Scientist: The target is a YlxR domain-containing protein from Bacillota: MPVKPKKIPMRMCLGCGEMKPKKELVRVVRSKEGEINLDLTGKKAGRGAYICADAECLKKARKGRKLEKSFACRIDDEIYDSMEKELSGNEQ

The starting nanobody, numbered sequentially along its chain, is: QLQLVESGGGLVQAGGSMRLSCAASGSITGLMMGWHRQAPGKQRELVAAILGSALEYDDSVKGRFTISRDNTKNTVYLQMNSLKVEDTAVYYCARNEGGSDDADYWGQGTQVTVSS

All structures and binding effects here are computed predictions, not measurements.

The first trial is G52R, in the binder's CDR2. The starting design has no reliable pose, so the glycine's contacts are unknown. Is the variant an improvement?

Colleague: Yes, a predicted improvement, and it becomes the baseline. R52 hydrogen-bonds to the backbone of target A53 and rests against target D54 and L87. Its long side chain probably supplies an anchor that glycine cannot.

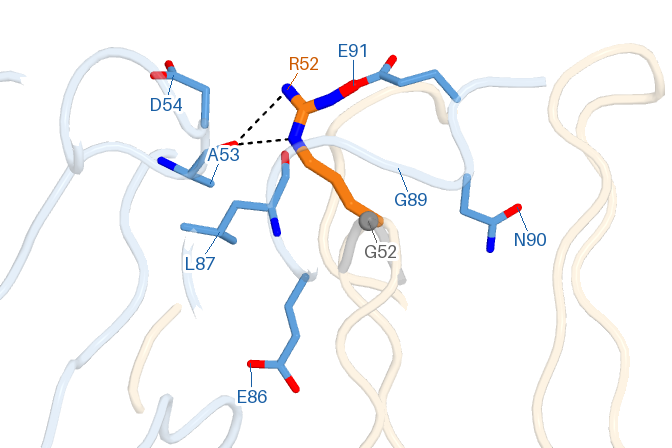
G52R near target A53, D54 and L87, with the old side chain gray, the new one orange and target residues blue. In every panel, a dashed line is a polar contact in that particular model; the discussion ignores those that don't recur across predictions.

Scientist: Next come A54Y in CDR2 and S100W in CDR3. Binder A54 touches target L40 and E86, while S100 shares a backbone hydrogen bond with target T41. What's the binding verdict?

Colleague: Unfavorable: much weaker predicted binding, with no dependable pose. One or both rings may be too bulky, but their effects can't be separated.

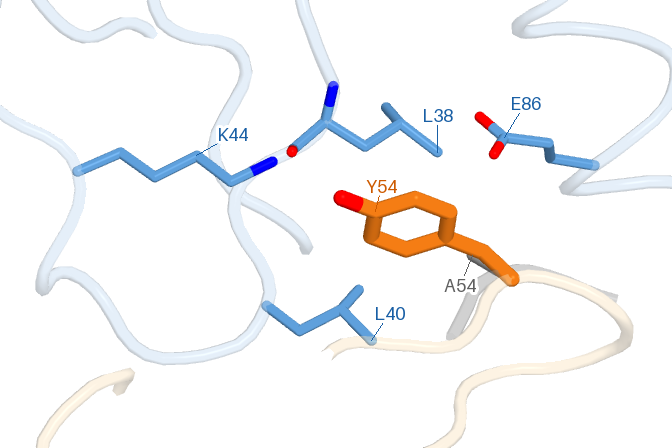
A54Y laid onto the earlier design's pose, near target L38, L40, K44 and E86.

Scientist: In CDR3, R95 lies against target K23, putting like charges close together. Is R95E a poorer binder than the baseline?

Colleague: Yes, it is predicted to be poorer. Despite its opposite charge, E95 only grazes K23. Binder R69 and N71 gain polar contacts with target E91, but binder D101 loses its backbone hydrogen bond to target T41. The charge reversal seems to shift the interface without forming a local salt bridge.

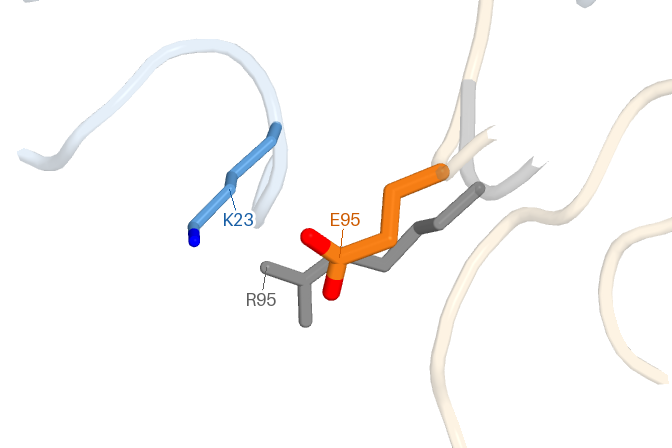
R95E beside target K23.

Scientist: R95W replaces that same arginine beside K23 with tryptophan. How does it alter the interaction?

Colleague: The modelled interaction is greatly diminished, and the binder can't be placed reliably. Arginine may help shape CDR3 in a way that outweighs any repulsion from the lysine.

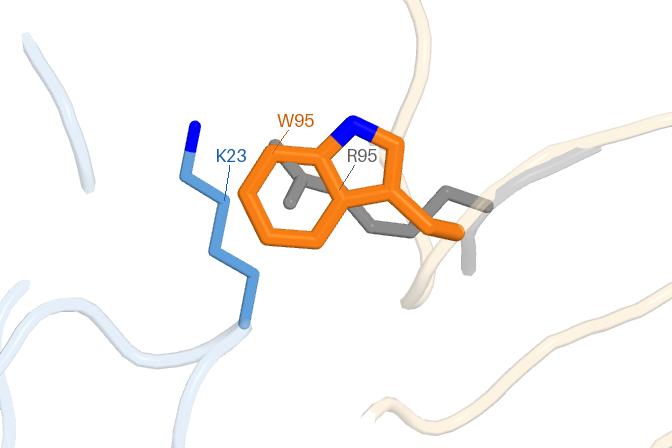
R95W beside target K23.

Scientist: Binder S53, in CDR2, touches target E86, and their backbones share a hydrogen bond. What's the verdict on S53P?

Colleague: Unfavorable, with far weaker binding expected and no trustworthy pose. Proline lacks an amide hydrogen and restricts the backbone, either of which could disrupt the pairing with E86.

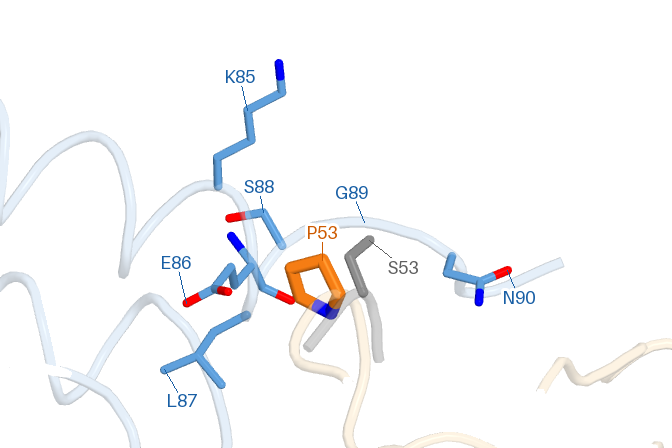
S53P laid onto the earlier design's pose, near target K85, E86 and L87.

Scientist: Now R52E with E97D. Binder R52 contacts target A53, D54 and L87, while E97 in CDR3 brushes target P9, K23 and L40. Is the pair deleterious?

Colleague: Yes, severely so in the prediction, which settles on no clear pose. Glutamate at 52 would give up arginine's hydrogen bond and bring negative charge near target D54, though E97D may contribute too.

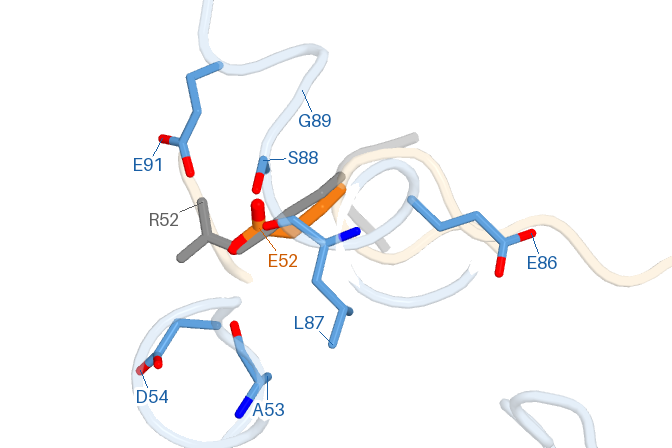
R52E laid onto the earlier design's pose, near target A53, D54 and L87.

Scientist: Back to binder R95, against target K23. Is R95Y an improvement over the baseline?

Colleague: No, it's predicted to be a large step backward, with the pose uncertain. Glutamate, tryptophan and tyrosine all fall short here, suggesting a role for arginine that its target contacts don't reveal.

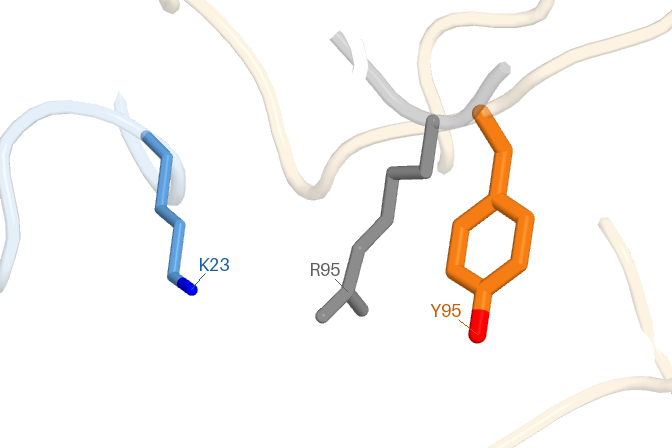
R95Y beside target K23.

Scientist: In CDR2, A49 touches target L40, and L51 sits against target V26, L40, A53 and L87. What's the binding verdict on A49T with L51V?

Colleague: Unfavorable: weaker computed binding. T49 still touches L40, but V51 reaches only L40. The shorter side chain's loss of hydrophobic packing is a plausible cause, although a cost from the polar threonine can't be excluded.

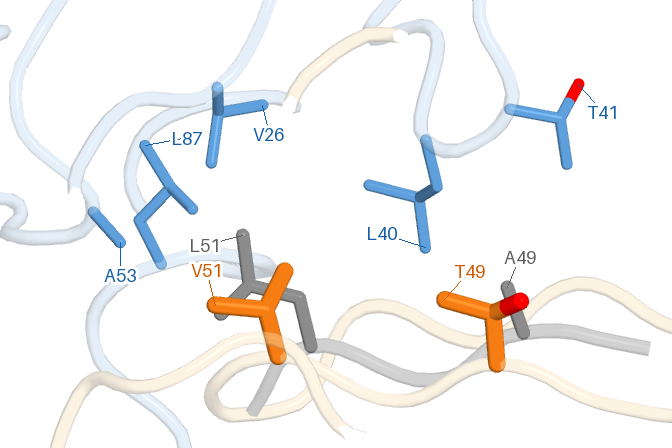
L51V and A49T near target V26, L40, T41, A53 and L87.

Scientist: Binder D104, in CDR3, forms a salt bridge with target K23. Is D104Y a poorer binder?

Colleague: No, it is predicted to be about equivalent, and isn't carried forward. Y104 lies against target I8 and K23 and hydrogen-bonds to the K23 backbone, while binder R95's charge is no longer close to K23. These changes may offset the lost salt bridge.

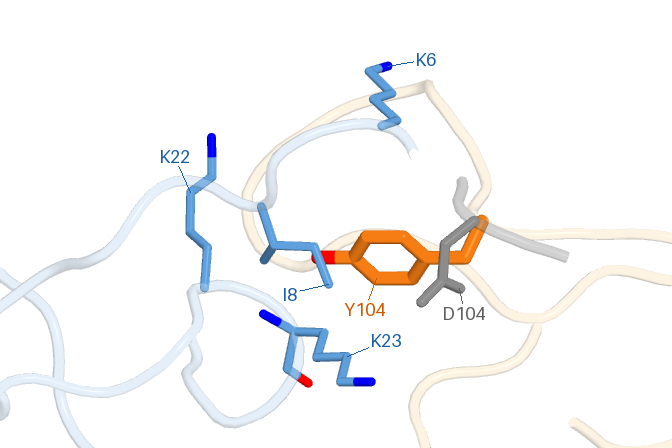
D104Y near target K6, I8, K22 and K23.

Scientist: The next trial pairs S53T with G99R in CDR3. Binder S53 and G99 make backbone hydrogen bonds with target E86 and L40, respectively. How does the interaction change?

Colleague: It is diminished in the model. T53 keeps its backbone bond, adds another hydrogen bond to E86 and touches target N90. R99 bonds to the backbones of target K22 and L25 instead of L40. Binder Y105 gains a hydrogen bond to target K23, but binder D101 loses its bond to T41. Disturbed pairing along L40 and T41 may outweigh the gains, though neither edit is isolated.

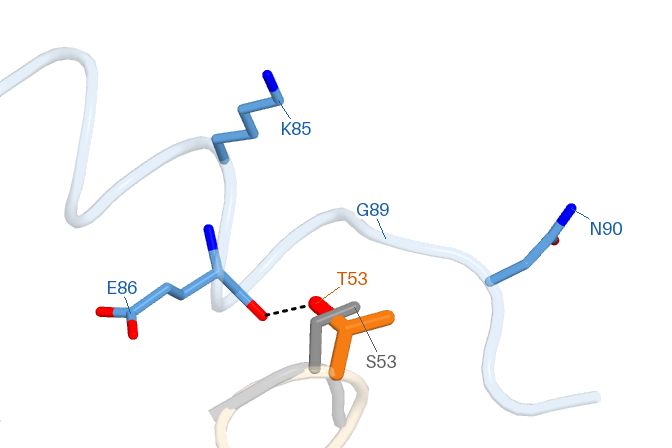
S53T near target K85, E86, G89 and N90.

Scientist: Now S53G with G98L. Binder S53 rests on target E86 and pairs with its backbone, while G98 in CDR3 pairs with the backbone of target K22. What's the verdict?

Colleague: Favorable: predicted binding improves greatly, and both edits join G52R in the baseline. G53 keeps the E86 bond. L98 pairs with the backbone of target K23 and nestles against K23, E24 and L25. Binder E97 also settles against K23, while binder L46 and A49 lose contact with target T41 and L40. Leucine probably buries surface that glycine leaves open, but this trial alone can't divide the credit.

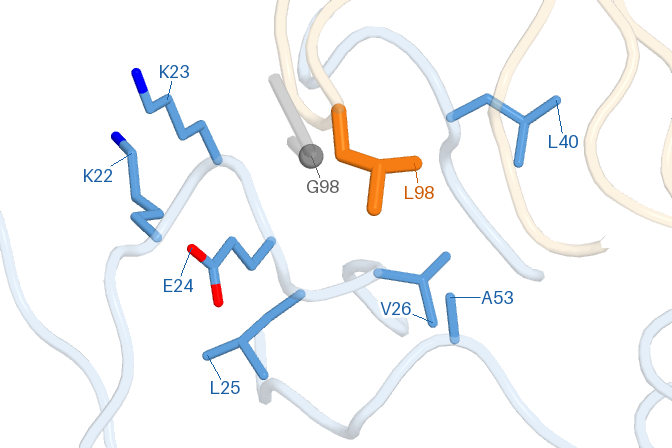
G98L near target K22, K23, E24 and L25.

Scientist: Binder L51 now touches target V26, L40 and A53. Is L51F deleterious?

Colleague: No, it is predicted to be roughly neutral, so leucine stays. F51 keeps L40 and A53 but loses V26. Binder R52 and E56 gain contacts with target L87 and K44, respectively, while binder L98 loses target K23 and E24. The gains and losses appear to cancel.

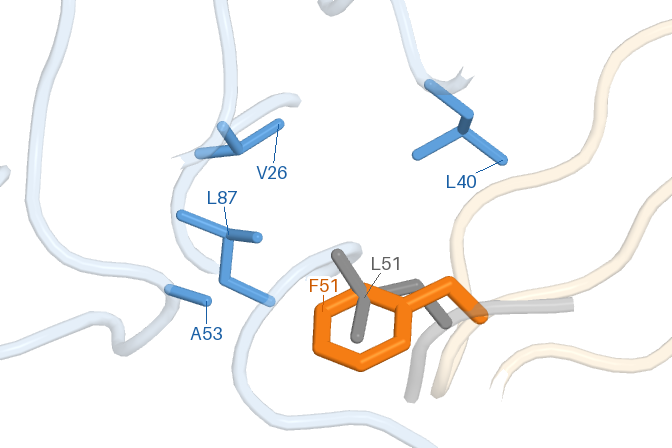
L51F near target V26, L40, A53 and L87.

Scientist: Binder A54 still sits against target L40 and E86. Is A54V an improvement over the baseline?

Colleague: Yes, a computed improvement, and it is carried forward. V54 keeps those contacts and reaches target L38 and L87. Binder L98 gains target L40 but loses its backbone bond to K23, and binder L51 and E97 lose their packing against V26 and K23. Valine likely fills a modest space among the target's leucines, where the earlier tyrosine may have been too large.

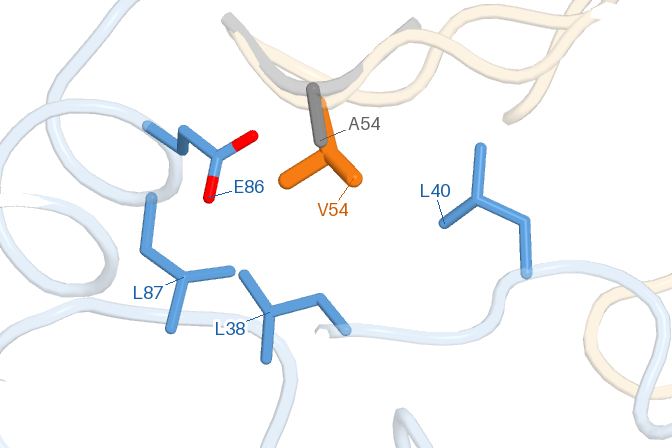
A54V near target L38, L40, E86 and L87.

Scientist: Binder S100 pairs with target T41, backbone to backbone. What's the binding verdict on S100Y?

Colleague: Unfavorable: weaker binding is predicted. Y100 keeps that hydrogen bond and its ring adds no contact, so the contacts don't explain the decline.

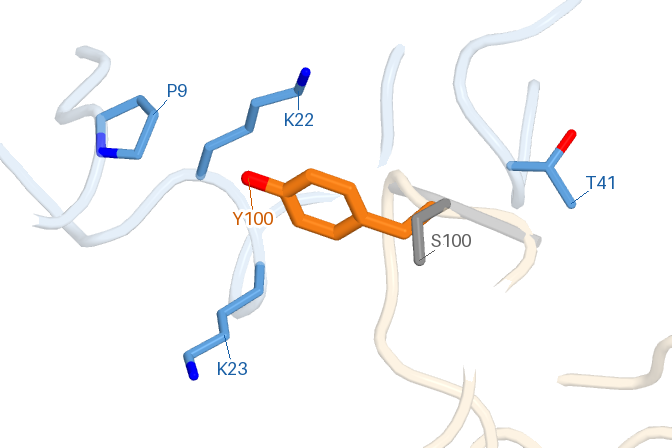
S100Y near target P9, K22, K23 and T41.

Scientist: Next are R52N and L98P. Binder R52 bonds to the backbone of target A53 and touches L87, while binder L98 lies across target K23, E24, L25, V26 and L40. Is this variant a poorer binder?

Colleague: Yes, far poorer by prediction, with no convincing pose. Asparagine may be too short to stand in for arginine, and proline could bend CDR3 while sacrificing leucine's packing. Either could be responsible.

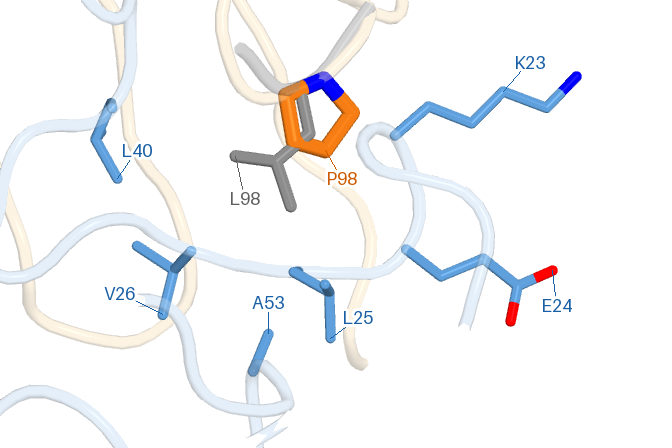
L98P near target K23, E24, L25, V26 and L40.

Scientist: Binder G53 and S100 make backbone hydrogen bonds with target E86 and T41, respectively. How do G53T and S100N together alter the interaction?

Colleague: The predicted interaction is sharply diminished. N100 keeps the T41 bond. T53 hydrogen-bonds to the backbones of target E86 and L87 and touches G89 and N90, but its own backbone no longer pairs with E86. The branched side chain may displace the loop, though S100N could share the blame.

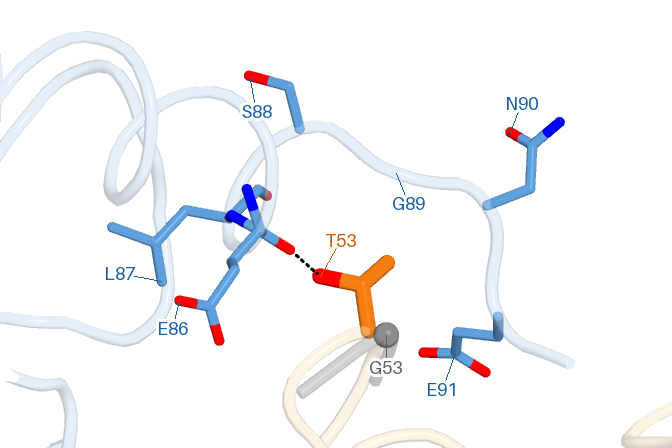
G53T with the old binder laid onto the new pose, near target E86, L87, G89 and N90.

Scientist: L98G removes the binder side chain spanning target K23 through V26 and L40. What's the verdict?

Colleague: Unfavorable, with much weaker modelled binding. G98 only skims target K22, K23, L25 and L40. Binder D104 regains its salt bridge with K23, and binder R95's positive charge is again near that lysine. This edit isolates position 98, supporting the inference that leucine's packing matters greatly.

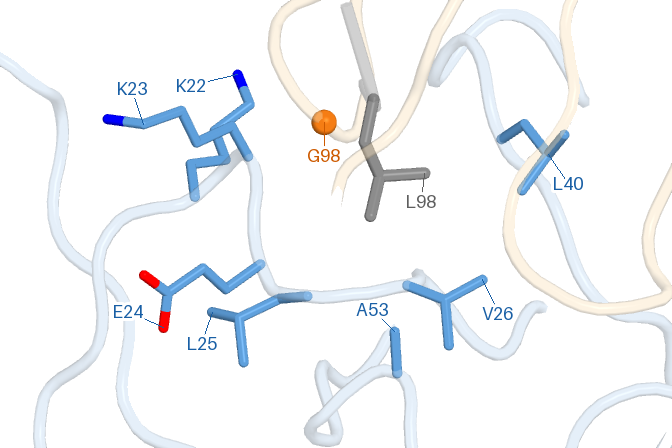
L98G near target K22 through V26 and L40.

Scientist: In CDR1, M32 rests against target L40. Is M32W deleterious?

Colleague: Yes, strongly deleterious in the prediction. W32 touches target L40 and T41, and binder E97 and L98 gain interactions with target K23, but binder E56 loses its hydrogen bond to T41. The rigid ring may crowd a site that flexible methionine fits.

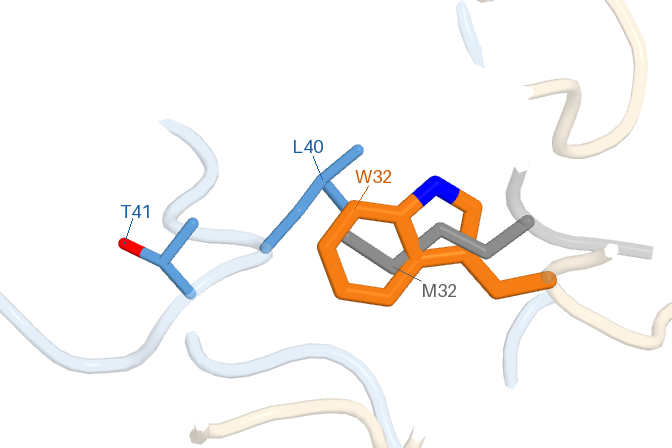
M32W beside target L40 and T41.

Scientist: Which design ranks best overall?

Colleague: The one carrying G52R, S53G, A54V and G98L. It has a confidently modelled interface and is predicted to bind far better than the start. Its sequence is: QLQLVESGGGLVQAGGSMRLSCAASGSITGLMMGWHRQAPGKQRELVAAILRGVLEYDDSVKGRFTISRDNTKNTVYLQMNSLKVEDTAVYYCARNELGSDDADYWGQGTQVTVSS

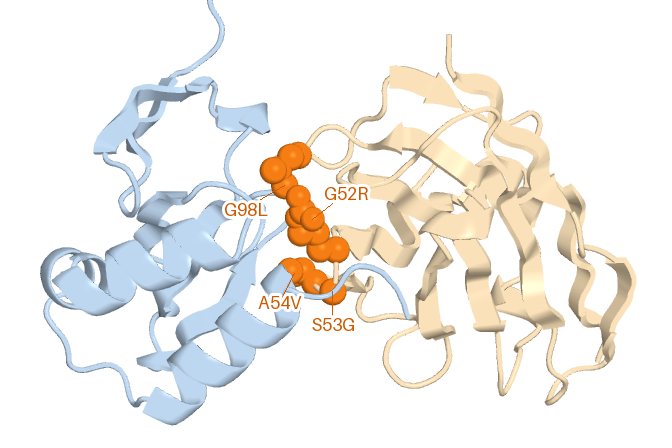
The whole final complex, with the target pale blue, the binder pale orange and side chains that differ from the start as orange spheres.

Scientist: What does this target want from a binder?

Colleague: The predictions favor moderately sized hydrophobic side chains around target L40, supplied by binder M32, L51, V54 and L98. The clearest support is for leucine at 98, which also covers target K23 through V26, and valine at 54, which reaches target L38 and L87. They also favor arginine at 52, long enough to hydrogen-bond to the backbone of target A53.

Around that core, they favor small residues where backbones pair: binder G53 with target E86, G99 with L40, and S100 with T41, although the glycines are supported only by combined edits. Binder E56 hydrogen-bonds to target L40 and T41, and binder D101 forms a salt bridge with target K43, but no trial varies either.

The predictions argue against tryptophan at 32, proline at 53 and tyrosine at 100, and less directly against threonine at 53 and tyrosine at 54. Aromatic rings at 51 and 104 are tolerated without benefit. They also favor keeping binder R95 over acidic or aromatic replacements, even when it sits near a target lysine.